# Reading a Nanobody Interface on PrtN, One Replacement at a Time

The target here is the pyocin activator protein PrtN from Acinetobacter, or possibly one domain of it. PrtN is best known from Pseudomonas, where it switches on the genes for pyocins, toxins that kill competing bacteria. The binder is a nanobody, a single antibody domain that usually grips its target with three loops: CDR1, CDR2 and CDR3.

Every structure and every binding effect described below is computed, not measured at the bench, and whether any of these designs really binds is unknown.

Target sequence: MNSVRSKASQMMPSAIDIGLMLAMQYKRAIVPLALIIEDYMPHLSLKTANQRASKCDLPFPCFKIDGERSEYFVHLTEIATWLESLQKTSKQNWENIRC

Starting nanobody: QVQLQESGGGLVQAGGSLRLSCAASGYTSSINIMGWYRQAPGKEREFVAAISRLGSTNYADSVKGRFTISRDNAKNTVYLQMNSLKPEDTAVYYCAAKEIFSLRPDYWGQGTQVTVSS

Backbone model:
Amino acid sequence: MNSVRSKASQMMPSAIDIGLMLAMQYKRAIVPLALIIEDYMPHLSLKTANQRASKCDLPFPCFKIDGERSEYFVHLTEIATWLESLQKTSKQNWENIRC
Amino acid sequence: QVQLQESGGGLVQAGGSLRLSCAASGYTSSINIMGWYRQAPGKEREFVAAISRLGSTNYADSVKGRFTISRDNAKNTVYLQMNSLKPEDTAVYYCAAKEIFSLRPDYWGQGTQVTVSS
Repeated sequence: MNSVRSKASQMMPSAIDIGLMLAMQYKRAIVPLALIIEDYMPHLSLKTANQRASKCDLPFPCFKIDGERSEYFVHLTEIATWLESLQKTSKQNWENIRC
Repeated sequence: QVQLQESGGGLVQAGGSLRLSCAASGYTSSINIMGWYRQAPGKEREFVAAISRLGSTNYADSVKGRFTISRDNAKNTVYLQMNSLKPEDTAVYYCAAKEIFSLRPDYWGQGTQVTVSS
């Protein structure tokens, strides 16, 4: 009886976890906004990014650790949520074209 | 369509506290960030505080340490606890909501007046 093959196919991974990929890339729970901008929004200068962060004009909240003059940080989970939503929207647009 | 309804504004003496509420209704499934802005007479509207569905917060420097934003995702409601109020906090406070991809708020409430007397 060779039923083992069907069980093995059910256990195979099917997708890459964006949160895990980000954790491997940054290796910390909070990440300087400058790094997020460099990697994901390189069209923005850091000056513009900081201005947007101060007014909550980014798709994720930013915060400062050490008062007004410290740099902005972002929780990595907010970046994961943002990127996961971009992935979902791209798939939906592809499916909408087919109809 | 999303509707935002603020409540909890009023008159309070300097040093006092108020708690604002904002209930979102309608098609709220795409809303991620909710928050508060304020506009004093003769001034531009300015950011106060925001919170995501995950609970991450952002505060304007002028209110940090005095104001606390919180959220009840089951009720689609955000709260702004305002402590140690100053006359310069006097403004109309607007609730705002932002869809997950938006850089700026997509929806605004009608506003609630907060007046801090000296």

Residues are numbered sequentially along each chain, not by an antibody numbering scheme.

## How the starting design sits

The nanobody covers a target surface made of two helical stretches and the loop between them. CDR2 lies near the target's Glu78: the binder's Ser52 and Ser56 both hydrogen-bond to it, and Leu54 packs against it and Thr77. Asn58 hydrogen-bonds to the backbone of the target's Ala53.

CDR3 spans the other side. The binder's Ile100 and Phe101 pack around the target's Ser85, Leu103 covers Leu58 and Pro59, and Arg104 forms a salt bridge with Asp57. Between these loops, Ile33 of CDR1 rests on the target's Phe60 and Pro61. Two framework residues also take part: Phe47 packs on Lys55 and Cys56, and Asp61 pairs with Lys64, although the target's acidic Glu68 is close by.

Each round compares a variant with the template, meaning the best design so far. A variant becomes the new template only if it is predicted to do better.

## CDR1 and CDR3, from Pro59 to Ser85

What happens in the first round, when N32G + S102T changes one residue in CDR1 and one in CDR3?

Prediction: with N32G + S102T, the modelled interaction gets weaker, so the starting design remains the template. In that design, Asn32 only grazes the target's Pro59, and Ser102 has slight contact with Leu58 and Pro59. The model gives no trustworthy placement for the new side chains. Contacts this small don't explain the loss, and the pair can't be split.

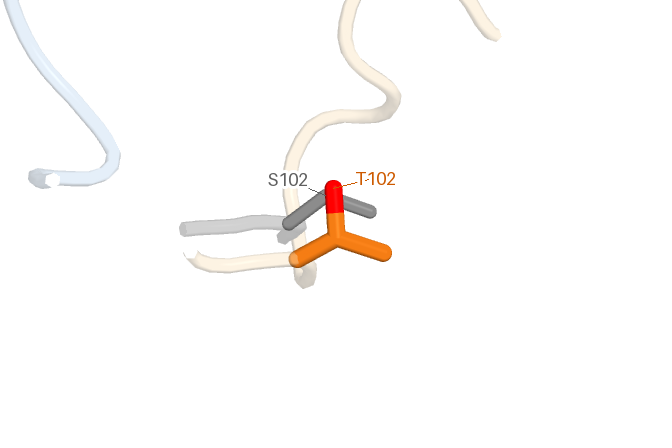
Close-up of S102T, laid onto the earlier design's pose, with the old side chain gray and the new one orange; target residues are blue in these close-ups, but none is near enough to be drawn here. Each close-up shows one of several predicted models, with close polar atoms joined by dashes; the text follows the consensus of the predictions, so the two can differ.

Next to it in CDR3, can a larger aromatic ring replace Phe101, as in F101W?

Prediction: F101W lowers predicted affinity, and the template stays as it was. Phe101 packs on the target's Ser85, Leu86 and Thr89, whereas the model is unsure where Trp101 would sit. Tryptophan is also aromatic but bulkier, so a likely reason is that the extra size is poorly accommodated here.

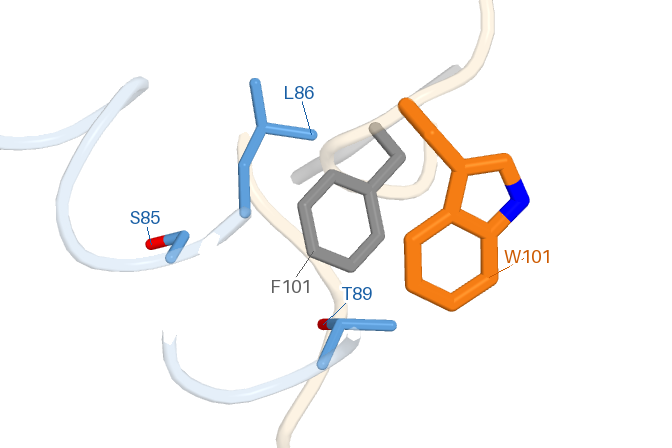
Close-up of F101W near the target's Ser85, Leu86 and Thr89.

How does the starting template respond to I33V + R104G, which trims one greasy side chain and removes a charged one?

Prediction: I33V + R104G makes the modelled interaction weaker, and the template is unchanged. Ile33 packs on the target's Phe60 and Pro61, and Arg104 holds the salt bridge with Asp57. No reliable pose shows what replaces them. Glycine has no charge to offer Asp57, which probably accounts for part of the loss, though the share due to Val33 is unknown.

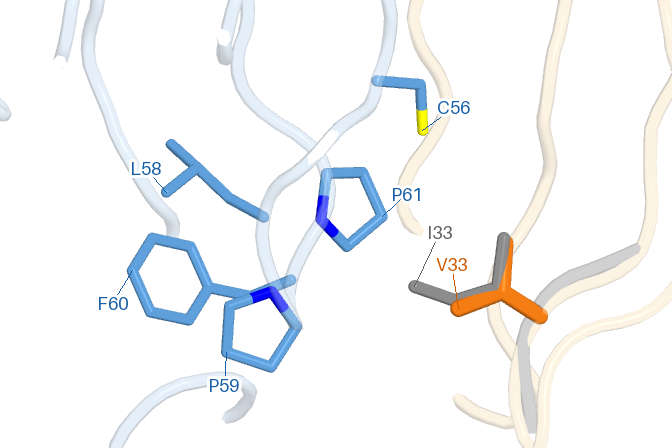
Close-up of I33V, laid onto the earlier design's pose, near the target's Cys56, Leu58, Pro59, Phe60 and Pro61.

What if position 32 gains a large side chain while position 100 loses a little bulk, in N32Y + I100V?

Prediction: predicted affinity falls with N32Y + I100V, leaving the starting design as the template. Asn32 has only its slight contact with the target's Pro59 to lose, while Ile100 packs on Ser85. Where Tyr32 and Val100 would settle is uncertain. The old contacts don't show which replacement is responsible.

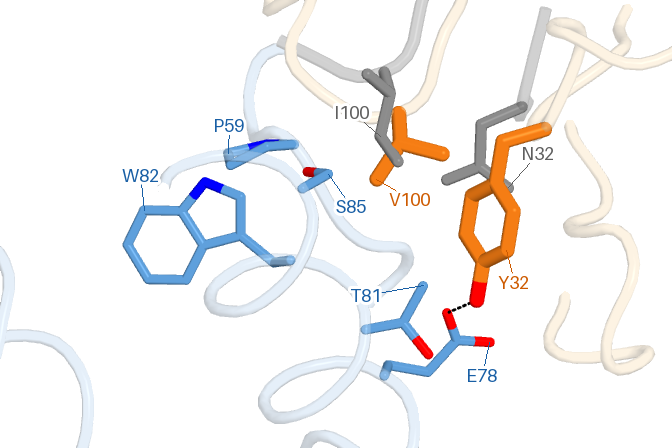
Close-up of I100V and N32Y near the target's Pro59, Glu78, Thr81, Trp82 and Ser85.

## CDR2 beside Thr77 and Glu78

In CDR2, would an aromatic side chain serve as well as Leu54, as L54F proposes?

Prediction: L54F weakens the modelled interaction, and the template holds. Leu54 packs on the target's Thr77 and Glu78, but the model finds no dependable position for Phe54. Phenylalanine is larger and flatter than leucine, so it may simply suit this small contact less well.

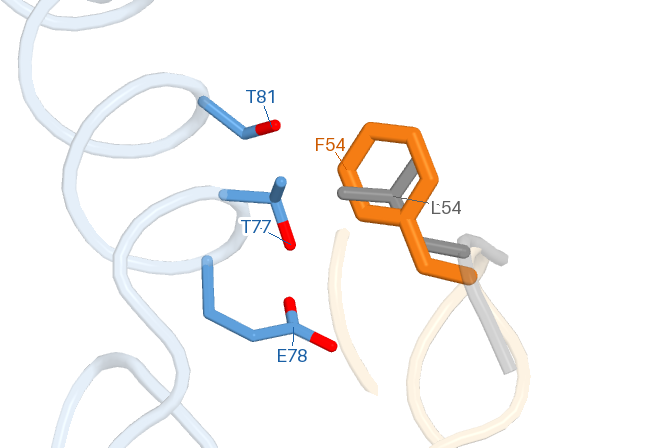
Close-up of L54F near the target's Thr77, Glu78 and Thr81.

Does a ring with a hydroxyl fare differently at that position when Asn58 is also replaced, in L54Y + N58G?

Prediction: L54Y + N58G also brings predicted affinity down, and the starting design is still the template. Besides Leu54's packing, the template has Asn58 hydrogen-bonding to the backbone of the target's Ala53 and packing on Cys62. The variant's own contacts can't be read with confidence. Glycine has no side chain to make that hydrogen bond, a plausible cost, but the effect of Tyr54 is not separated from it.

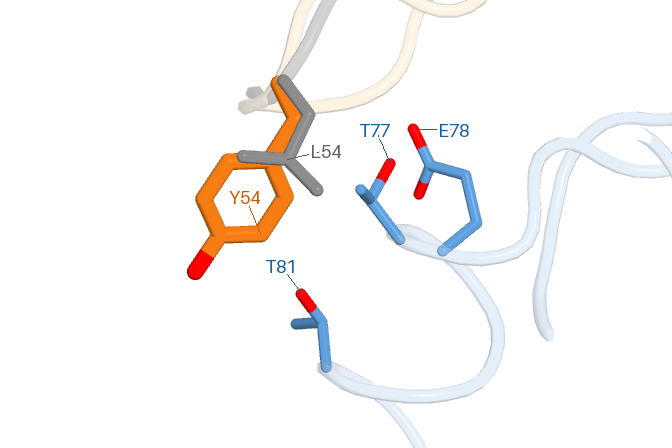
Close-up of L54Y, laid onto the earlier design's pose, near the target's Thr77, Glu78 and Thr81.

Two positions along from Leu54, what does a slightly longer polar side chain do in S56N?

Prediction: S56N makes the modelled interaction stronger, and the variant becomes the new template. Ser56 packs on the target's Pro61 and Glu78 and hydrogen-bonds to Glu78. Asn56 keeps the hydrogen bond to Glu78 and adds one to His75, packing on both. The contact with Pro61 goes, and Ile33 loses its own packing there. As the only change, S56N earns the credit, probably because asparagine's longer polar side chain can engage two polar neighbors.

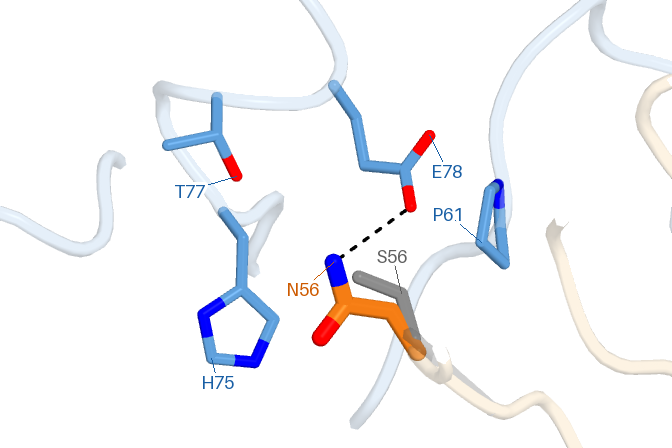
Close-up of S56N near the target's Pro61, His75, Thr77 and Glu78.

## CDR2 and CDR3, from Glu78 to Asp57

With Asn56 now in the template, what follows from N56S + L103P, which restores the serine and puts a proline in CDR3?

Prediction: N56S + L103P leaves the modelled interaction far weaker, so the Asn56 design stays. The template's Asn56 contacts His75 and Glu78, and its Leu103 packs on the target's Asp57 and Leu58. The model can't place either new residue reliably. N56S alone would merely restore the starting design, so the size of the drop suggests that Pro103 is costly too, though the round doesn't test it alone.

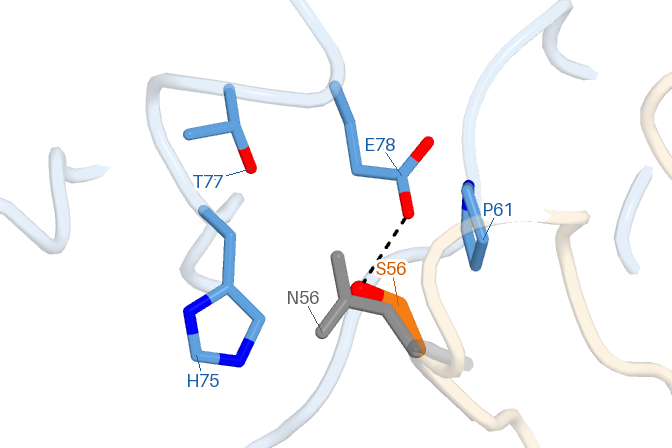
Close-up of N56S near the target's Pro61, His75, Thr77 and Glu78.

Can an aromatic residue stand in for the arginine facing Asp57, as in R104Y?

Prediction: predicted affinity falls sharply with R104Y, and the template is kept. Arg104 both packs on the target's Asp57 and forms a salt bridge with it, while Tyr104 gets no convincing pose. Tyrosine is large and polar but lacks arginine's positive charge, so losing the charge pairing is the likely reason.

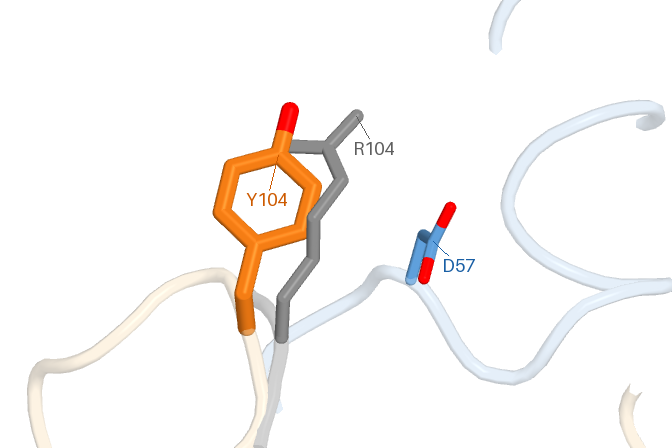
Close-up of R104Y, laid onto the earlier design's pose, near the target's Asp57.

Back in CDR2, how much does a single extra methyl group matter in S52T?

Prediction: S52T makes the modelled interaction far weaker, and the Asn56 design remains the template. Ser52 packs on the target's Pro61 and hydrogen-bonds to Glu78. Threonine keeps the hydroxyl, yet the model has no firm placement for it. The added bulk is the obvious suspect, which would mean there is little spare room here.

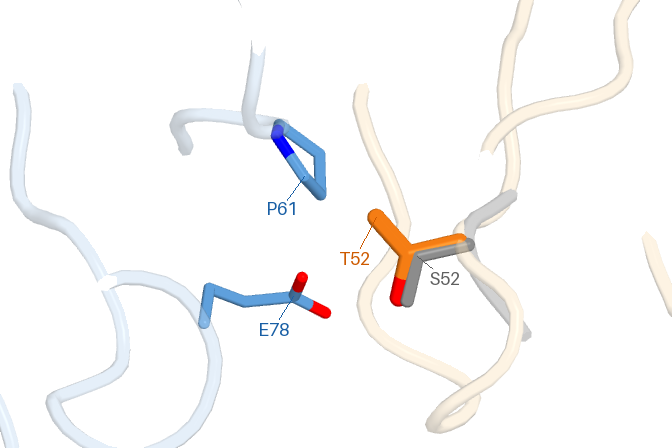
Close-up of S52T, laid onto the earlier design's pose, near the target's Pro61 and Glu78.

## CDR3 to CDR1, from Met41 to Thr81

What does CDR3 do when its aromatic residue becomes a long charged one and its leucine a methionine, in F101K + L103M?

Prediction: F101K + L103M makes the modelled interaction far stronger, and the pair joins Asn56 in a new template. Lys101 still packs on the target's Ser85 and Leu86, and now hydrogen-bonds to Thr89, which Phe101 could only pack against. Met103 packs on Met41, Leu58 and Pro59, and its backbone hydrogen-bonds with that of Leu58. Ile33 also regains its contact with Pro61. Lysine's mix of a long greasy chain and a polar end probably helps, but the two replacements share the credit.

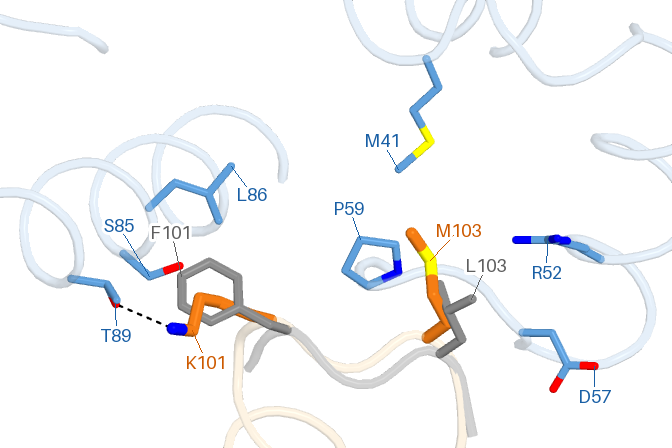
Close-up of L103M and F101K near the target's Met41, Arg52, Asp57, Pro59, Ser85, Leu86 and Thr89.

Does the new template accept larger rings in CDR2, with S52H + L54Y?

Prediction: S52H + L54Y causes a large fall in predicted affinity, and the template with Lys101 and Met103 stands. It has Ser52 on the target's Pro61 and Glu78, and Leu54 on Thr77 and Glu78. Neither ring gets a position the model trusts. Both newcomers are bulkier than the residues they replace, so crowding is a reasonable guess, though not one that separates the two.

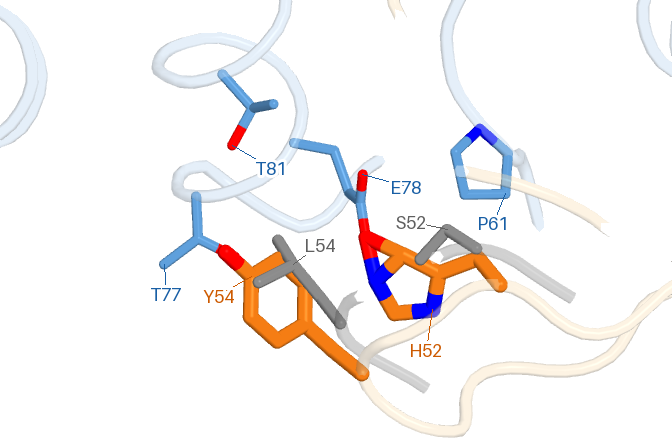
Close-up of S52H and L54Y near the target's Pro61, Thr77, Glu78 and Thr81.

How does this template take S29D + N32Y, two replacements in CDR1?

Prediction: with S29D + N32Y the modelled interaction gets stronger, and both replacements enter the template. Asn32 only skims the target's Pro59 and Glu78, while Tyr32 hydrogen-bonds to Glu78 and packs on it and Thr81. Neither Ser29 nor Asp29 has a steady contact with the target. Elsewhere, the binder's Asp61 pairs with the target's Lys64, and the binder's own Lys64 hydrogen-bonds to that residue's backbone, while Ile33 again loses Pro61. Tyrosine's ring and hydroxyl plausibly explain the new contacts at position 32, but a contribution from Asp29 can't be excluded. N32Y did worse alongside I100V, so its value may depend on its partners.

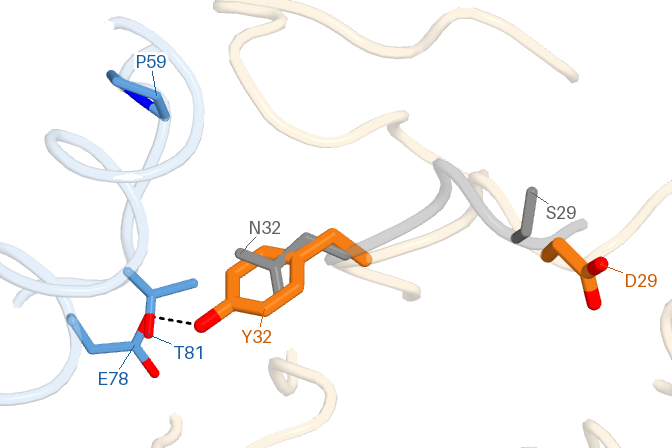
Close-up of N32Y and S29D near the target's Pro59, Glu78 and Thr81.

## Three loops around Phe60, Glu78 and Ser85

What becomes of the CDR2 contacts when one side chain grows and another disappears, in S52R + N56G?

Prediction: S52R + N56G makes the modelled interaction far weaker, and the template with Asp29 and Tyr32 is retained. Ser52 and Asn56 both hydrogen-bond to the target's Glu78, and Asn56 also reaches His75. The replacements' contacts are too uncertain to describe. Glycine has no side chain to take over Asn56's role, a probable part of the loss, with Arg52's share left open.

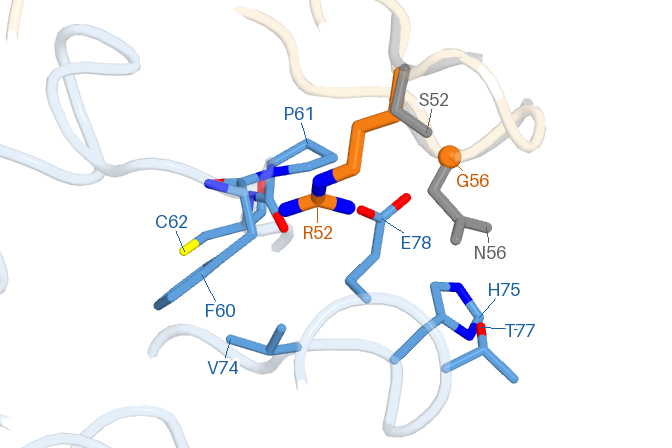
Close-up of N56G and S52R, laid onto the earlier design's pose, near the target's Phe60, Pro61, Cys62, Val74, His75, Thr77 and Glu78.

And if the same glycine comes with a small trim in CDR1, as I33V + N56G?

Prediction: predicted affinity drops by a large margin with I33V + N56G, and the template does not change. Ile33 packs on the target's Phe60, and Asn56 holds His75 and Glu78; the model commits to no pose for their replacements. Losing asparagine's polar side chain again looks like a likely cause, but Val33 may add to it.

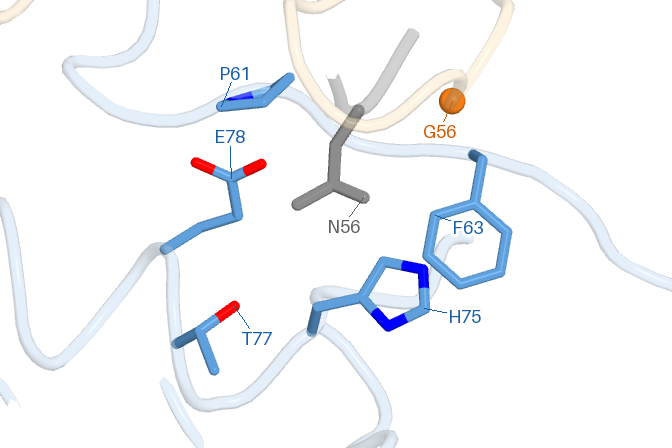
Close-up of N56G near the target's Pro61, Phe63, His75, Thr77 and Glu78.

What do Tyr32 and Lys101 contribute when Y32N + K101F takes both back to the starting residues?

Prediction: Y32N + K101F leaves the modelled interaction far weaker, so Tyr32 and Lys101 stay. Asn32 falls back to grazing the target's Pro59 and Glu78, without Tyr32's hydrogen bond or its packing on Thr81. Phe101 still packs on Ser85, Leu86 and Thr89 but lacks Lys101's hydrogen bond to Thr89. The loss of two polar contacts fits the result, though their separate weights are unknown.

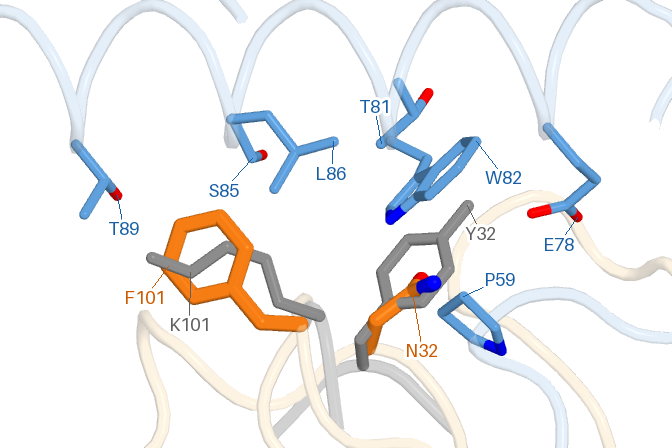
Close-up of K101F and Y32N near the target's Pro59, Glu78, Thr81, Trp82, Ser85, Leu86 and Thr89.

## The assembled interface

The overall best is the last template, which carries S29D + N32Y + S56N + F101K + L103M. Its modelled interaction is far stronger than that of the starting design.

Best design: QVQLQESGGGLVQAGGSLRLSCAASGYTDSIYIMGWYRQAPGKEREFVAAISRLGNTNYADSVKGRFTISRDNAKNTVYLQMNSLKPEDTAVYYCAAKEIKSMRPDYWGQGTQVTVSS

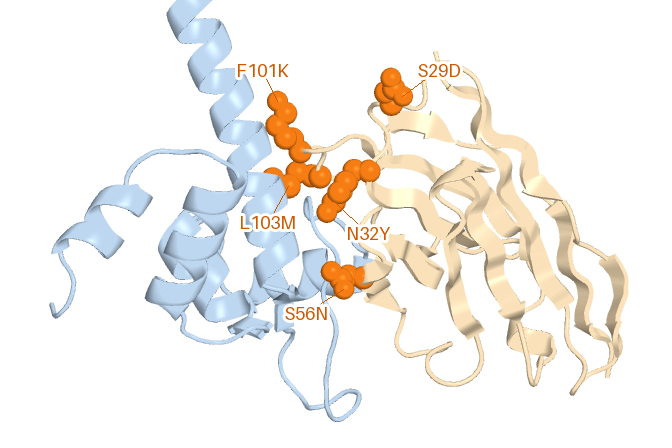
The whole final complex, with the target pale blue, the binder pale orange, and the side chains that differ from the start shown as orange spheres.

## What this target wants from a binder

Around the target's Glu78 and His75, the predictions favor compact, polar CDR2 residues. Asparagine at position 56 beats serine in a direct comparison, and both pairs containing glycine there do far worse. Position 52 favors serine: threonine alone is costly, and the pairs with histidine or arginine fail too. Beside them, leucine is preferred at 54. Phenylalanine alone is worse, as are both pairs containing tyrosine.

Facing the target's Asp57, position 104 needs a positive charge. Tyrosine alone brings a large loss, and the pair with glycine also loses ground. Along Ser85, Leu86 and Thr89, position 101 appears to want a long side chain with a polar end. Lysine is favored over phenylalanine, though only in paired changes, and tryptophan is worse than phenylalanine. Methionine at 103 comes with the gain from Lys101, so its own value is unsettled.

Tyrosine at 32 can reach Glu78 and Thr81, but its benefit appears only alongside other changes. Isoleucine at 33 and 100 and asparagine at 58 look worth keeping, on evidence from pairs alone. Phe47, Asp61 and Lys98 make contacts but are never varied, so their importance is untested.

In short, the predictions favor keeping the charge opposite Asp57 and the polar contacts around Glu78, and avoiding extra bulk at positions 52 and 54 and glycine at 56.